Sequence changes in a nanobody designed against human brain fatty acid-binding protein

The target is human brain fatty acid-binding protein: VEAFCATWKLTNSQNFDEYMKALGVGFATRQVGNVTKPTVIISQEGDKVVIRTLSTFKNTEISFQLGEEFDETTADDRNCKSVVSLDGDKLVHIQKWDGKETNFVREIKDGKMVMTLTFGDVVAVRHYEKA

The starting nanobody (VHH), numbered sequentially along its chain, is: QVQLQESGGGLVQPGGSLRLSCAASGFTFSEALMYWVRQAPEKGLEWVSTIFASEDDIYYKDSVKGRFTVSRDNAKNTLYLQMNSLKPEDAAQYYCATLLDFKRDLYYRGQGTQVTVSS

Modelled complex:
Amino acid sequence: VEAFCATWKLTNSQNFDEYMKALGVGFATRQVGNVTKPTVIISQEGDKVVIRTLSTFKNTEISFQLGEEFDETTADDRNCKSVVSLDGDKLVHIQKWDGKETNFVREIKDGKMVMTLTFGDVVAVRHYEKA
Amino acid sequence: QVQLQESGGGLVQPGGSLRLSCAASGFTFSEALMYWVRQAPEKGLEWVSTIFASEDDIYYKDSVKGRFTVSRDNAKNTLYLQMNSLKPEDAAQYYCATLLDFKRDLYYRGQGTQVTVSS
């Protein structure tokens, strides 16, 4: 997980509006999501991984052990049962709520973090660079 | 009770200017995210601009950048939209709105004010 431990800034986003729309995120909330460029801080604290997402709109923090299910309240107010695990060199985050599932796959490419968000047939890609 | 009342719309020629106002009450305006959306006939809602509680966090739709300026007066609980160099494609019903509840996010908007641009 060490490769992901850094401070990351969003630099590019593709199809994120359609991803949020598919999740049922309302129009106004999607506009905020479309224009904000969060900073994501990933760190390891003991045997836990901590992901902090900082933006002018909302700050969130999750703390977990890899492979262990935890309760997550998302920025769009979903209450999920979530698990984060390593699959090779990819950090895979699965969120489940109300019989639905979405996932985030984070990977490091050329020193940059690429996050792929999938819900059903909808795929979004967000690119982050080290701050 | 949350209330938003838009005003300042009207008829203007292409290249003209209008200044919209939005009077707000029933919530803590100075801490609220405020935005403008618009809707042309038989079209969906289109986001125009967002201003956060920090007046330095302002965002615009690309097609209006440099022509529109959003501002707020927290002492008067009023949101403004200065629209310059108006084009026919800017003609629409303009609404101000605030985001107080993510699950009902367009619930808190006014009745709108009409902007008409005629050549």

All structures and all effects of sequence changes described here are computational predictions, not measurements.

(1) D57Y, in the binder's CDR2, reduces predicted binding relative to the starting design, which remains the parent. The original aspartate rests against target T56, whereas the tyrosine candidate cannot be placed reliably on the target. A bulky ring may be a poor match for this small, polar loop residue.

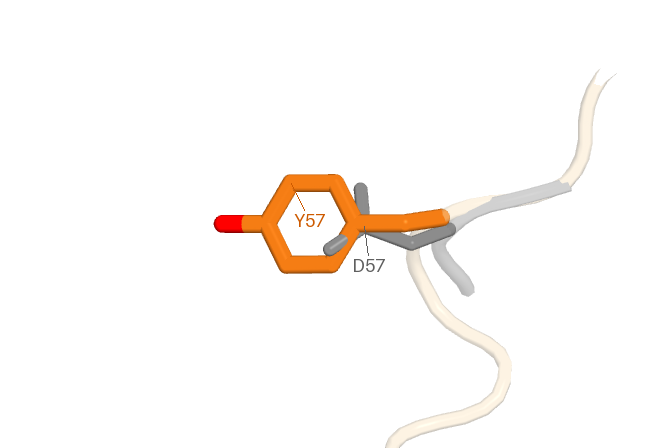
D57Y, with the old binder overlaid on the new pose, the old side chain gray and the new one orange; target residues, blue in close-ups, are too distant to appear here. In every panel, a dashed line is a polar contact in that particular model; the discussion ignores those that don't recur across predictions.

(2) With L33F, in CDR1, computed binding probably goes down, and the parent is retained. The leucine touches both V32 in a target helix and F57 in a target loop. Phenylalanine is also hydrophobic but may be too large for that space, although its pose is too uncertain to show this.

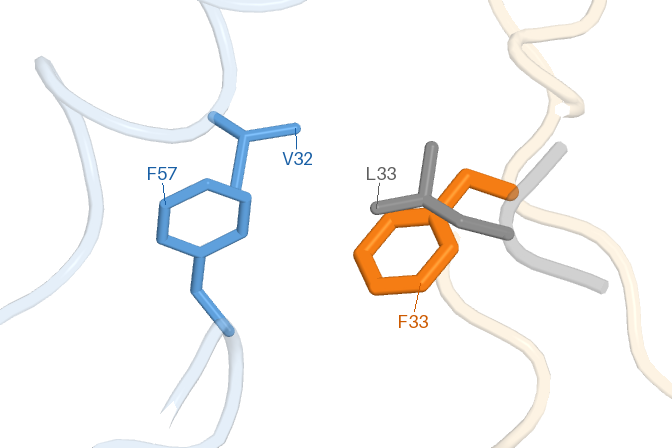
L33F beside target V32 and F57.

(3) F102L, in CDR3, is probably disfavored by the calculation and is not adopted. The parent's phenylalanine lies against target loop residues F57, K58 and A75. No dependable arrangement emerges for this candidate, so the contacts leave the result unexplained.

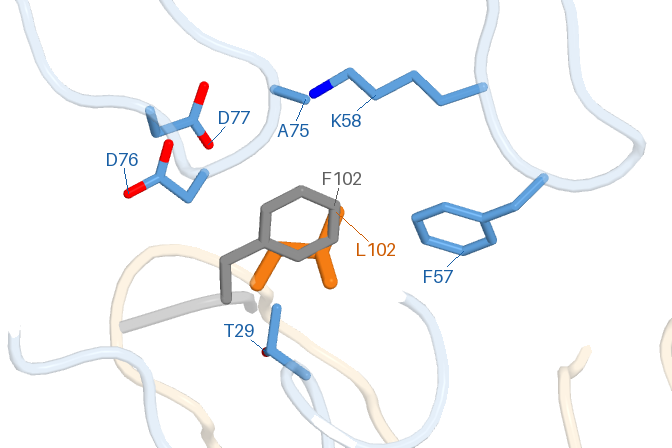
F102L with target T29, F57, K58 and A75 to D77.

(4) Y35D, in CDR1, lowers predicted binding, leaving the parent in place. The tyrosine contacts target A28, and with aspartate the modelled complex becomes uncertain. A likely cost is bringing a negative charge toward an alanine methyl group, which offers nothing to replace the water around a carboxylate.

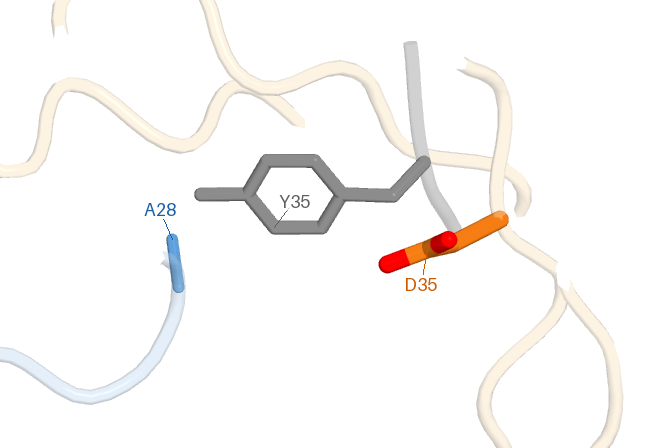
Y35D next to target A28.

(5) Y35I, at the same CDR1 position, improves predicted binding, and this candidate becomes the parent. Where tyrosine leaned on target A28, isoleucine only grazes A28 and V32. Elsewhere, binder F52 gains contact with target V35, binder L99 reaches target A28, and binder D57 exchanges its packing against target T56 for a hydrogen bond. A smaller, uncharged side chain may help by letting its neighbors settle onto the target.

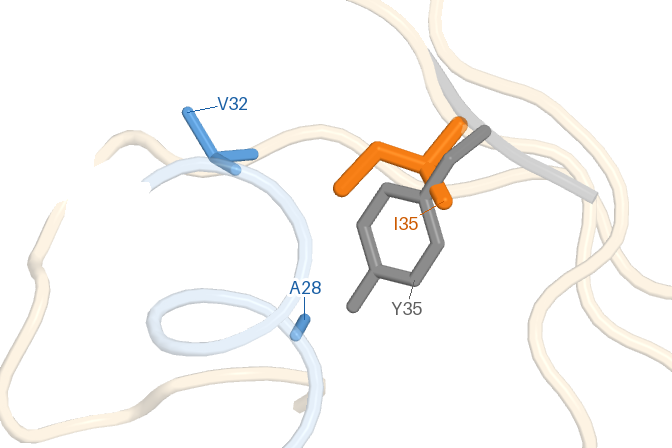
Y35I with target A28 and V32.

(6) Computed binding goes down with L33Y, in CDR1, so leucine stays. Tyrosine remains against target F57 and forms a hydrogen bond to its backbone, but gives up the leucine's contact with target V32. Binder W47 and F52 also part from target F27 and V35, respectively, and binder D57 reverts from hydrogen bonding to packing at target T56. The new bond and an added contact between binder Y107 and target A28 apparently do not compensate.

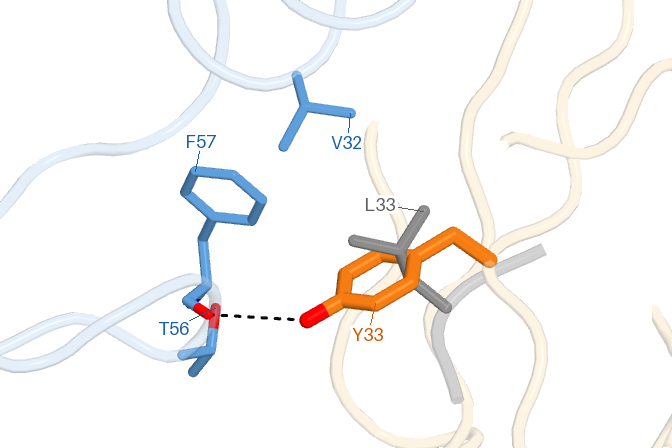
L33Y among target V32, T56 and F57.

(7) D105G, in CDR3, is strongly disfavored by the calculation and is discarded. The aspartate sits against target G26, F27 and A28, forming hydrogen bonds to the backbone of F27, A28 and T29 and to the T29 side chain. This resembles a helix cap, in which a carboxylate accepts bonds from the exposed amides at the start of a helix. Glycine has no side chain to do so, and the candidate lacks a reliable pose.

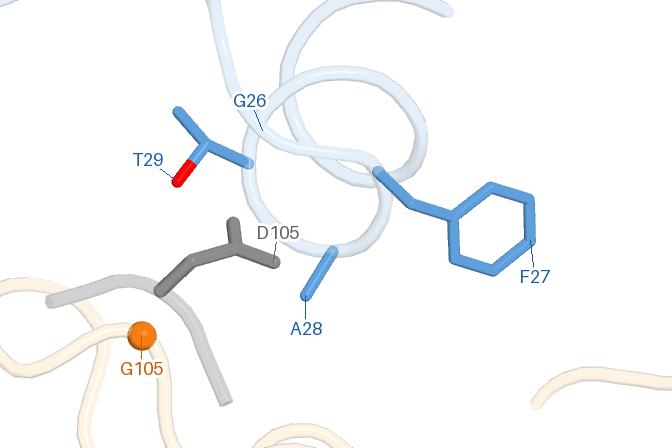
D105G beside target G26, F27, A28 and T29.

(8) L33Q, in CDR1, greatly reduces predicted binding, and the parent stands. The leucine's partners, target V32 and F57, are both nonpolar. The glutamine candidate yields no trustworthy geometry, plausibly because a polar amide is poorly accommodated between those side chains.

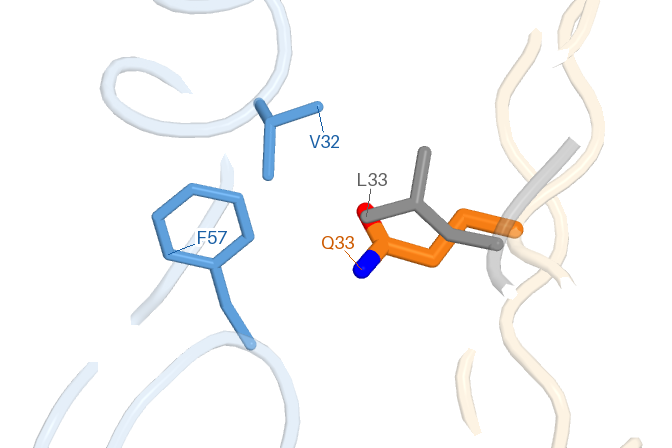
L33Q with target V32 and F57.

(9) F102L, in CDR3, now made on the parent carrying Y35I, slightly improves predicted binding and is carried forward. Leucine keeps the phenylalanine's contacts with target T29 and F57, and trades target K58 and A75 for D76 and D77. The same change is probably unfavorable in candidate 3, which differs only at binder position 35. Its effect may therefore depend on how the rest of the binder is seated.

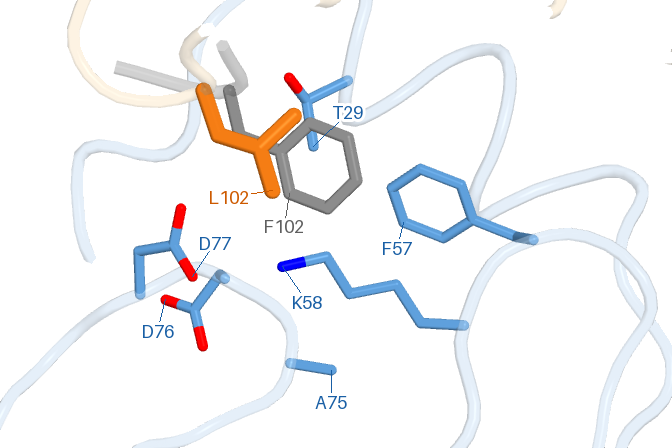
F102L in the Y35I background, with target T29, F57, K58 and A75 to D77.

(10) With L99T, in CDR3, computed binding falls sharply, and the change is dropped. The leucine covers A28 and V32 on the target helix. Threonine is shorter and more polar, so it may fail to fill this hydrophobic patch, though its own contacts cannot be assigned with confidence.

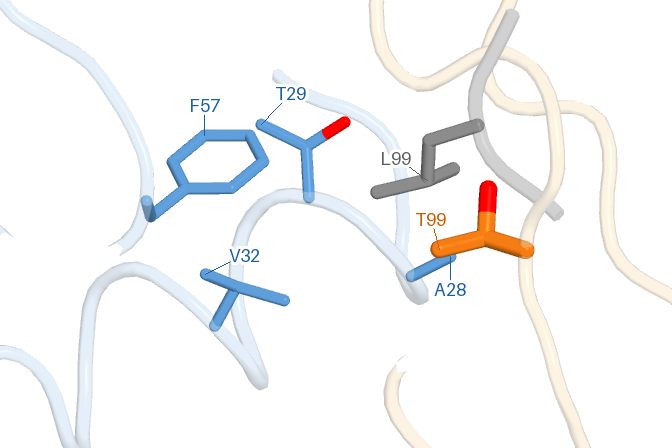
L99T near target A28, T29, V32 and F57.

(11) The calculation strongly disfavors L106T, also in CDR3, and the parent is kept. The leucine contacts target A28, and the threonine candidate has no well-defined placement. Loss of nonpolar cover beside the hydrogen bonds of binder D105 could contribute, but the leucine's modest contact does not by itself explain so large an effect.

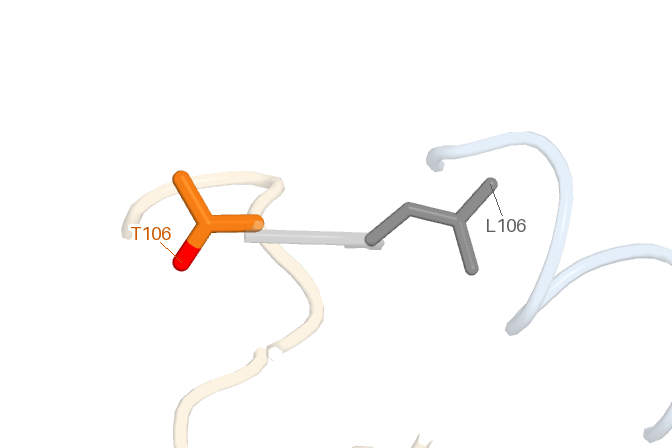
L106T, with the old binder overlaid on the new pose and no target residue near enough to draw.

(12) L33A, in CDR1, reduces predicted binding and is not retained. Alanine still touches target F57 but no longer reaches target V32. Binder I35 moves against target A28 and Q31, and binder V37 meets target F27, while binder D105 and L106 lose their packing with target F27 and A28, respectively. Together with the aromatic and polar replacements, this suggests that leucine has both the size and the hydrophobicity to span target V32 and F57.

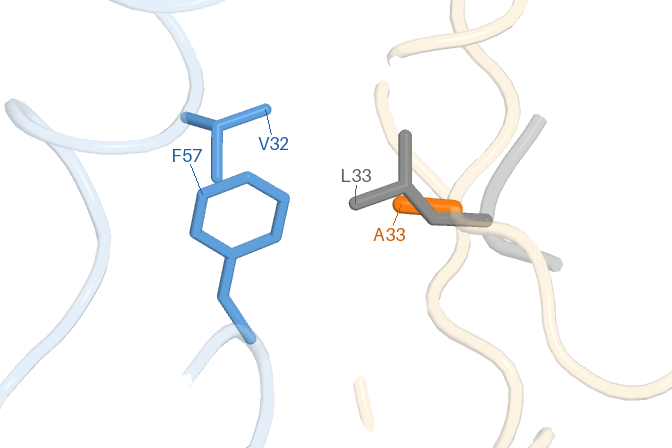
L33A next to target V32 and F57.

(13) Predicted binding is greatly reduced by I35K, in CDR1, so isoleucine remains. The parent's side chain only brushes target A28 and V32, yet lysine leaves the complex without a dependable pose. As with aspartate at this position, the likely difficulty is a charge in nonpolar surroundings. Even a position with little direct contact can be restrictive.

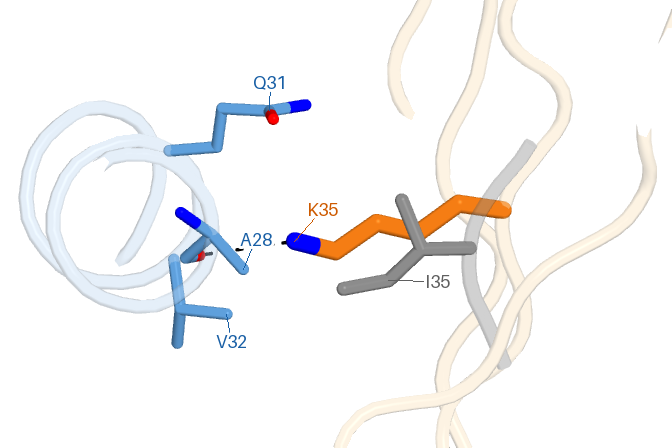
I35K with target A28, Q31 and V32.

(14) L102S, in CDR3, sends computed binding far down and is set aside. Of the leucine's target partners, T29, F57, D76 and D77, serine keeps only F57. Binder W47 loses target F27, and target T56 loses both its contact with binder F52 and its hydrogen bond with binder D57. Gains elsewhere, including a bond from binder D105 to the target G26 backbone, seem insufficient to offset a small polar residue here.

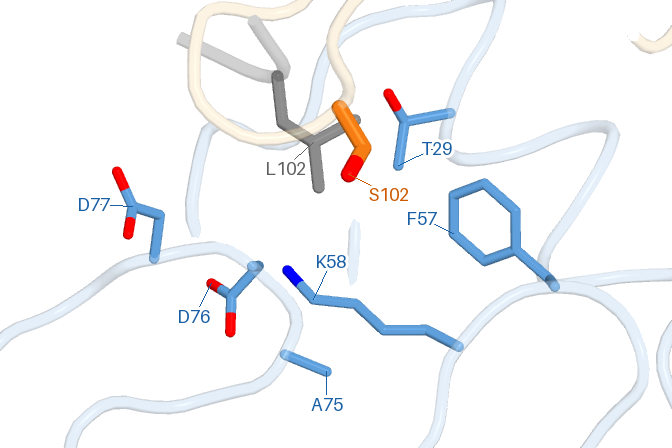
L102S among target T29, F57, K58 and A75 to D77.

(15) D105Y, in CDR3, greatly lowers predicted binding, and the parent is unaltered. The change removes the carboxylate that bonds to target F27, A28 and T29, and no credible pose results. Since both glycine and tyrosine fare badly, the requirement appears to be a compact hydrogen-bond acceptor at the start of the helix, which bulk cannot replace.

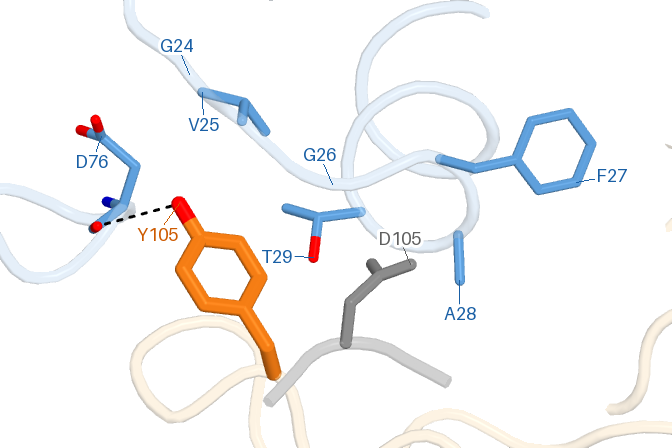
D105Y with target G24 to T29 and D76.

(16) L102N, in CDR3, is heavily disfavored by the calculation and is not taken up. Asparagine stays against target F57 and both touches and hydrogen-bonds to target K58, but loses target T29, D76 and D77. Despite some new contacts elsewhere, binder F52 separates from target T56 and F57, and binder W47 from target F27. The added polar bond seems a poor exchange for this packing.

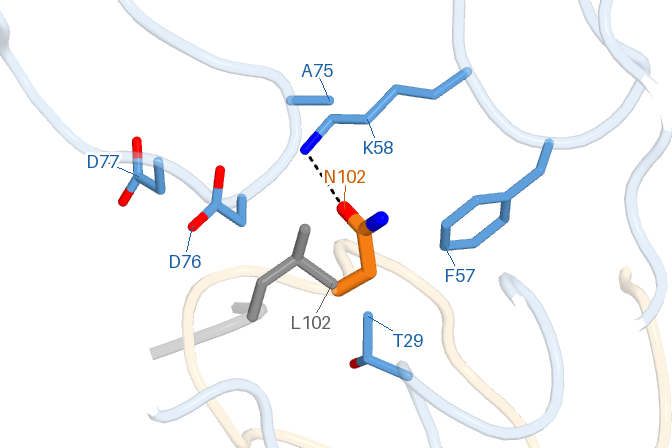
L102N beside target T29, F57, K58 and A75 to D77.

(17) With L102E, at the same CDR3 position, computed binding goes down and the parent is retained. Glutamate keeps target T29 and forms a salt bridge with target K58, while leaving target F57, D76 and D77. Binder K103 gains a salt bridge with target D77, and binder I35 and L99 add packing, but binder D57 loses its hydrogen bond to target T56. The charge pairs may not repay the loss of a hydrophobic side chain, particularly near the target's aspartates.

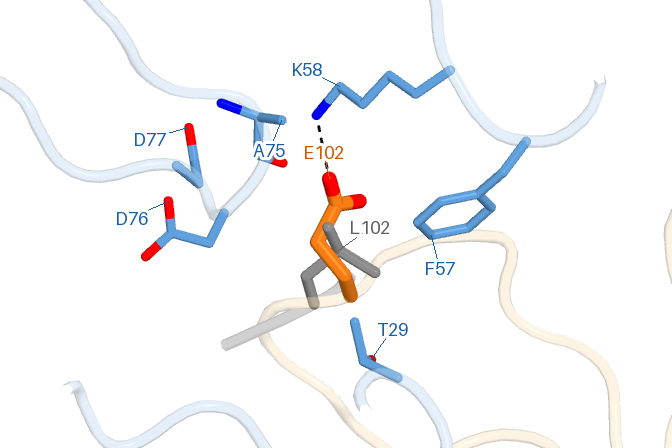
L102E with target T29, F57, K58 and A75 to D77.

(18) D57S, in CDR2, leaves predicted binding essentially unchanged, and the parent keeps its aspartate. Serine still touches target T56 but makes no hydrogen bond to it. Contacts from binder L99 to target V32 and from binder L102 to target T29 also lapse. The hydrogen bond thus appears dispensable, and the position seems to accept a small polar residue more readily than tyrosine.

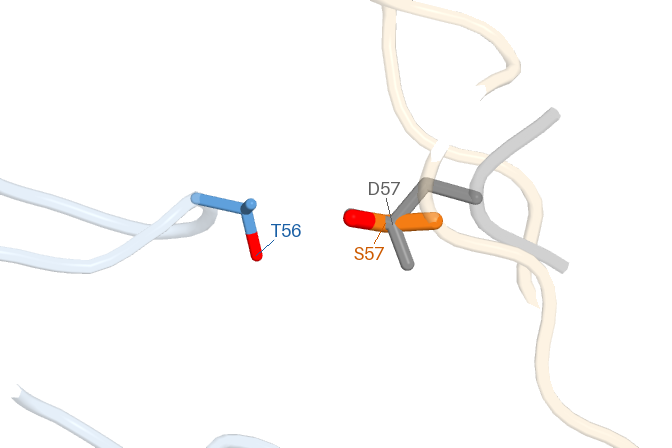
D57S next to target T56.

(19) L102I, in CDR3, is slightly favored by the calculation and is adopted. Whereas leucine touches target T29, F57, D76 and D77, isoleucine retains only D76, and binder L99 shifts from target V32 to target F57. The side chain remains hydrophobic and differs only in its branching. These contacts do not account for the small gain.

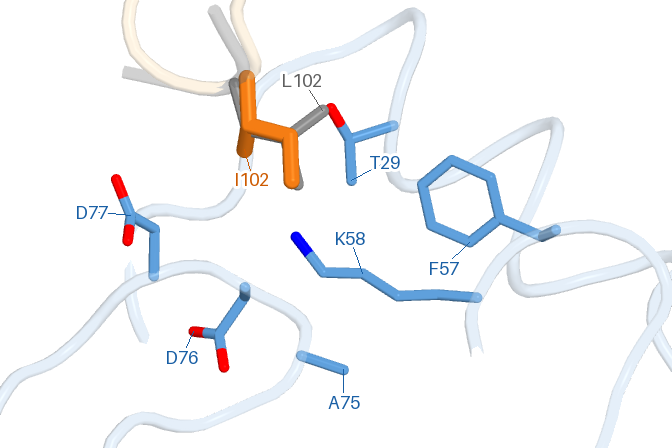
L102I among target T29, F57, K58 and A75 to D77.

The best design is candidate 19, which carries Y35I+F102I relative to the start. Its predicted binding is greatly improved over that of the starting design, and its interface is modelled with moderate confidence.

Its sequence is: QVQLQESGGGLVQPGGSLRLSCAASGFTFSEALMIWVRQAPEKGLEWVSTIFASEDDIYYKDSVKGRFTVSRDNAKNTLYLQMNSLKPEDAAQYYCATLLDIKRDLYYRGQGTQVTVSS

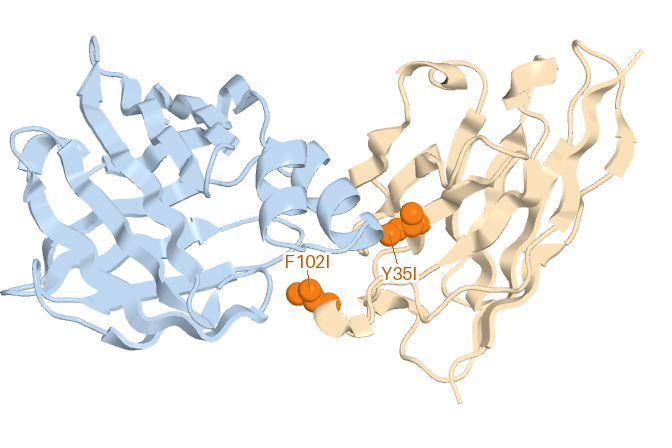
The whole final complex, with the target pale blue, the binder pale orange and the side chains of Y35I+F102I as orange spheres.

The predictions favor a binder that caps the start of the target helix at F27 to T29 and covers the nearby nonpolar surface. Binder D105 supplies the cap, and neither glycine nor tyrosine substitutes for it. Leucine is preferred over the alternatives tried at binder position 33, against target V32 and F57, at 99, against target A28, T29 and F57, and at 106, against target F27 and A28. Binder L45, W47, F52 and Y59 extend the packing across target F27, Q31, V32, V35, T56 and F57, and binder K103 pairs with target D77, although none of these binder positions is varied here.

At binder position 35 the calculation favors isoleucine, uncharged and smaller than tyrosine. At 102 it favors a hydrophobic residue, with isoleucine narrowly ahead once I35 is present, and at 57 either aspartate or serine serves. It disfavors charge of either sign at 35, aromatic, polar or very small residues at 33, threonine at 99 or 106, and tyrosine at 57. Polar or acidic residues at 102 are also disfavored, even when they add a hydrogen bond or salt bridge to the target.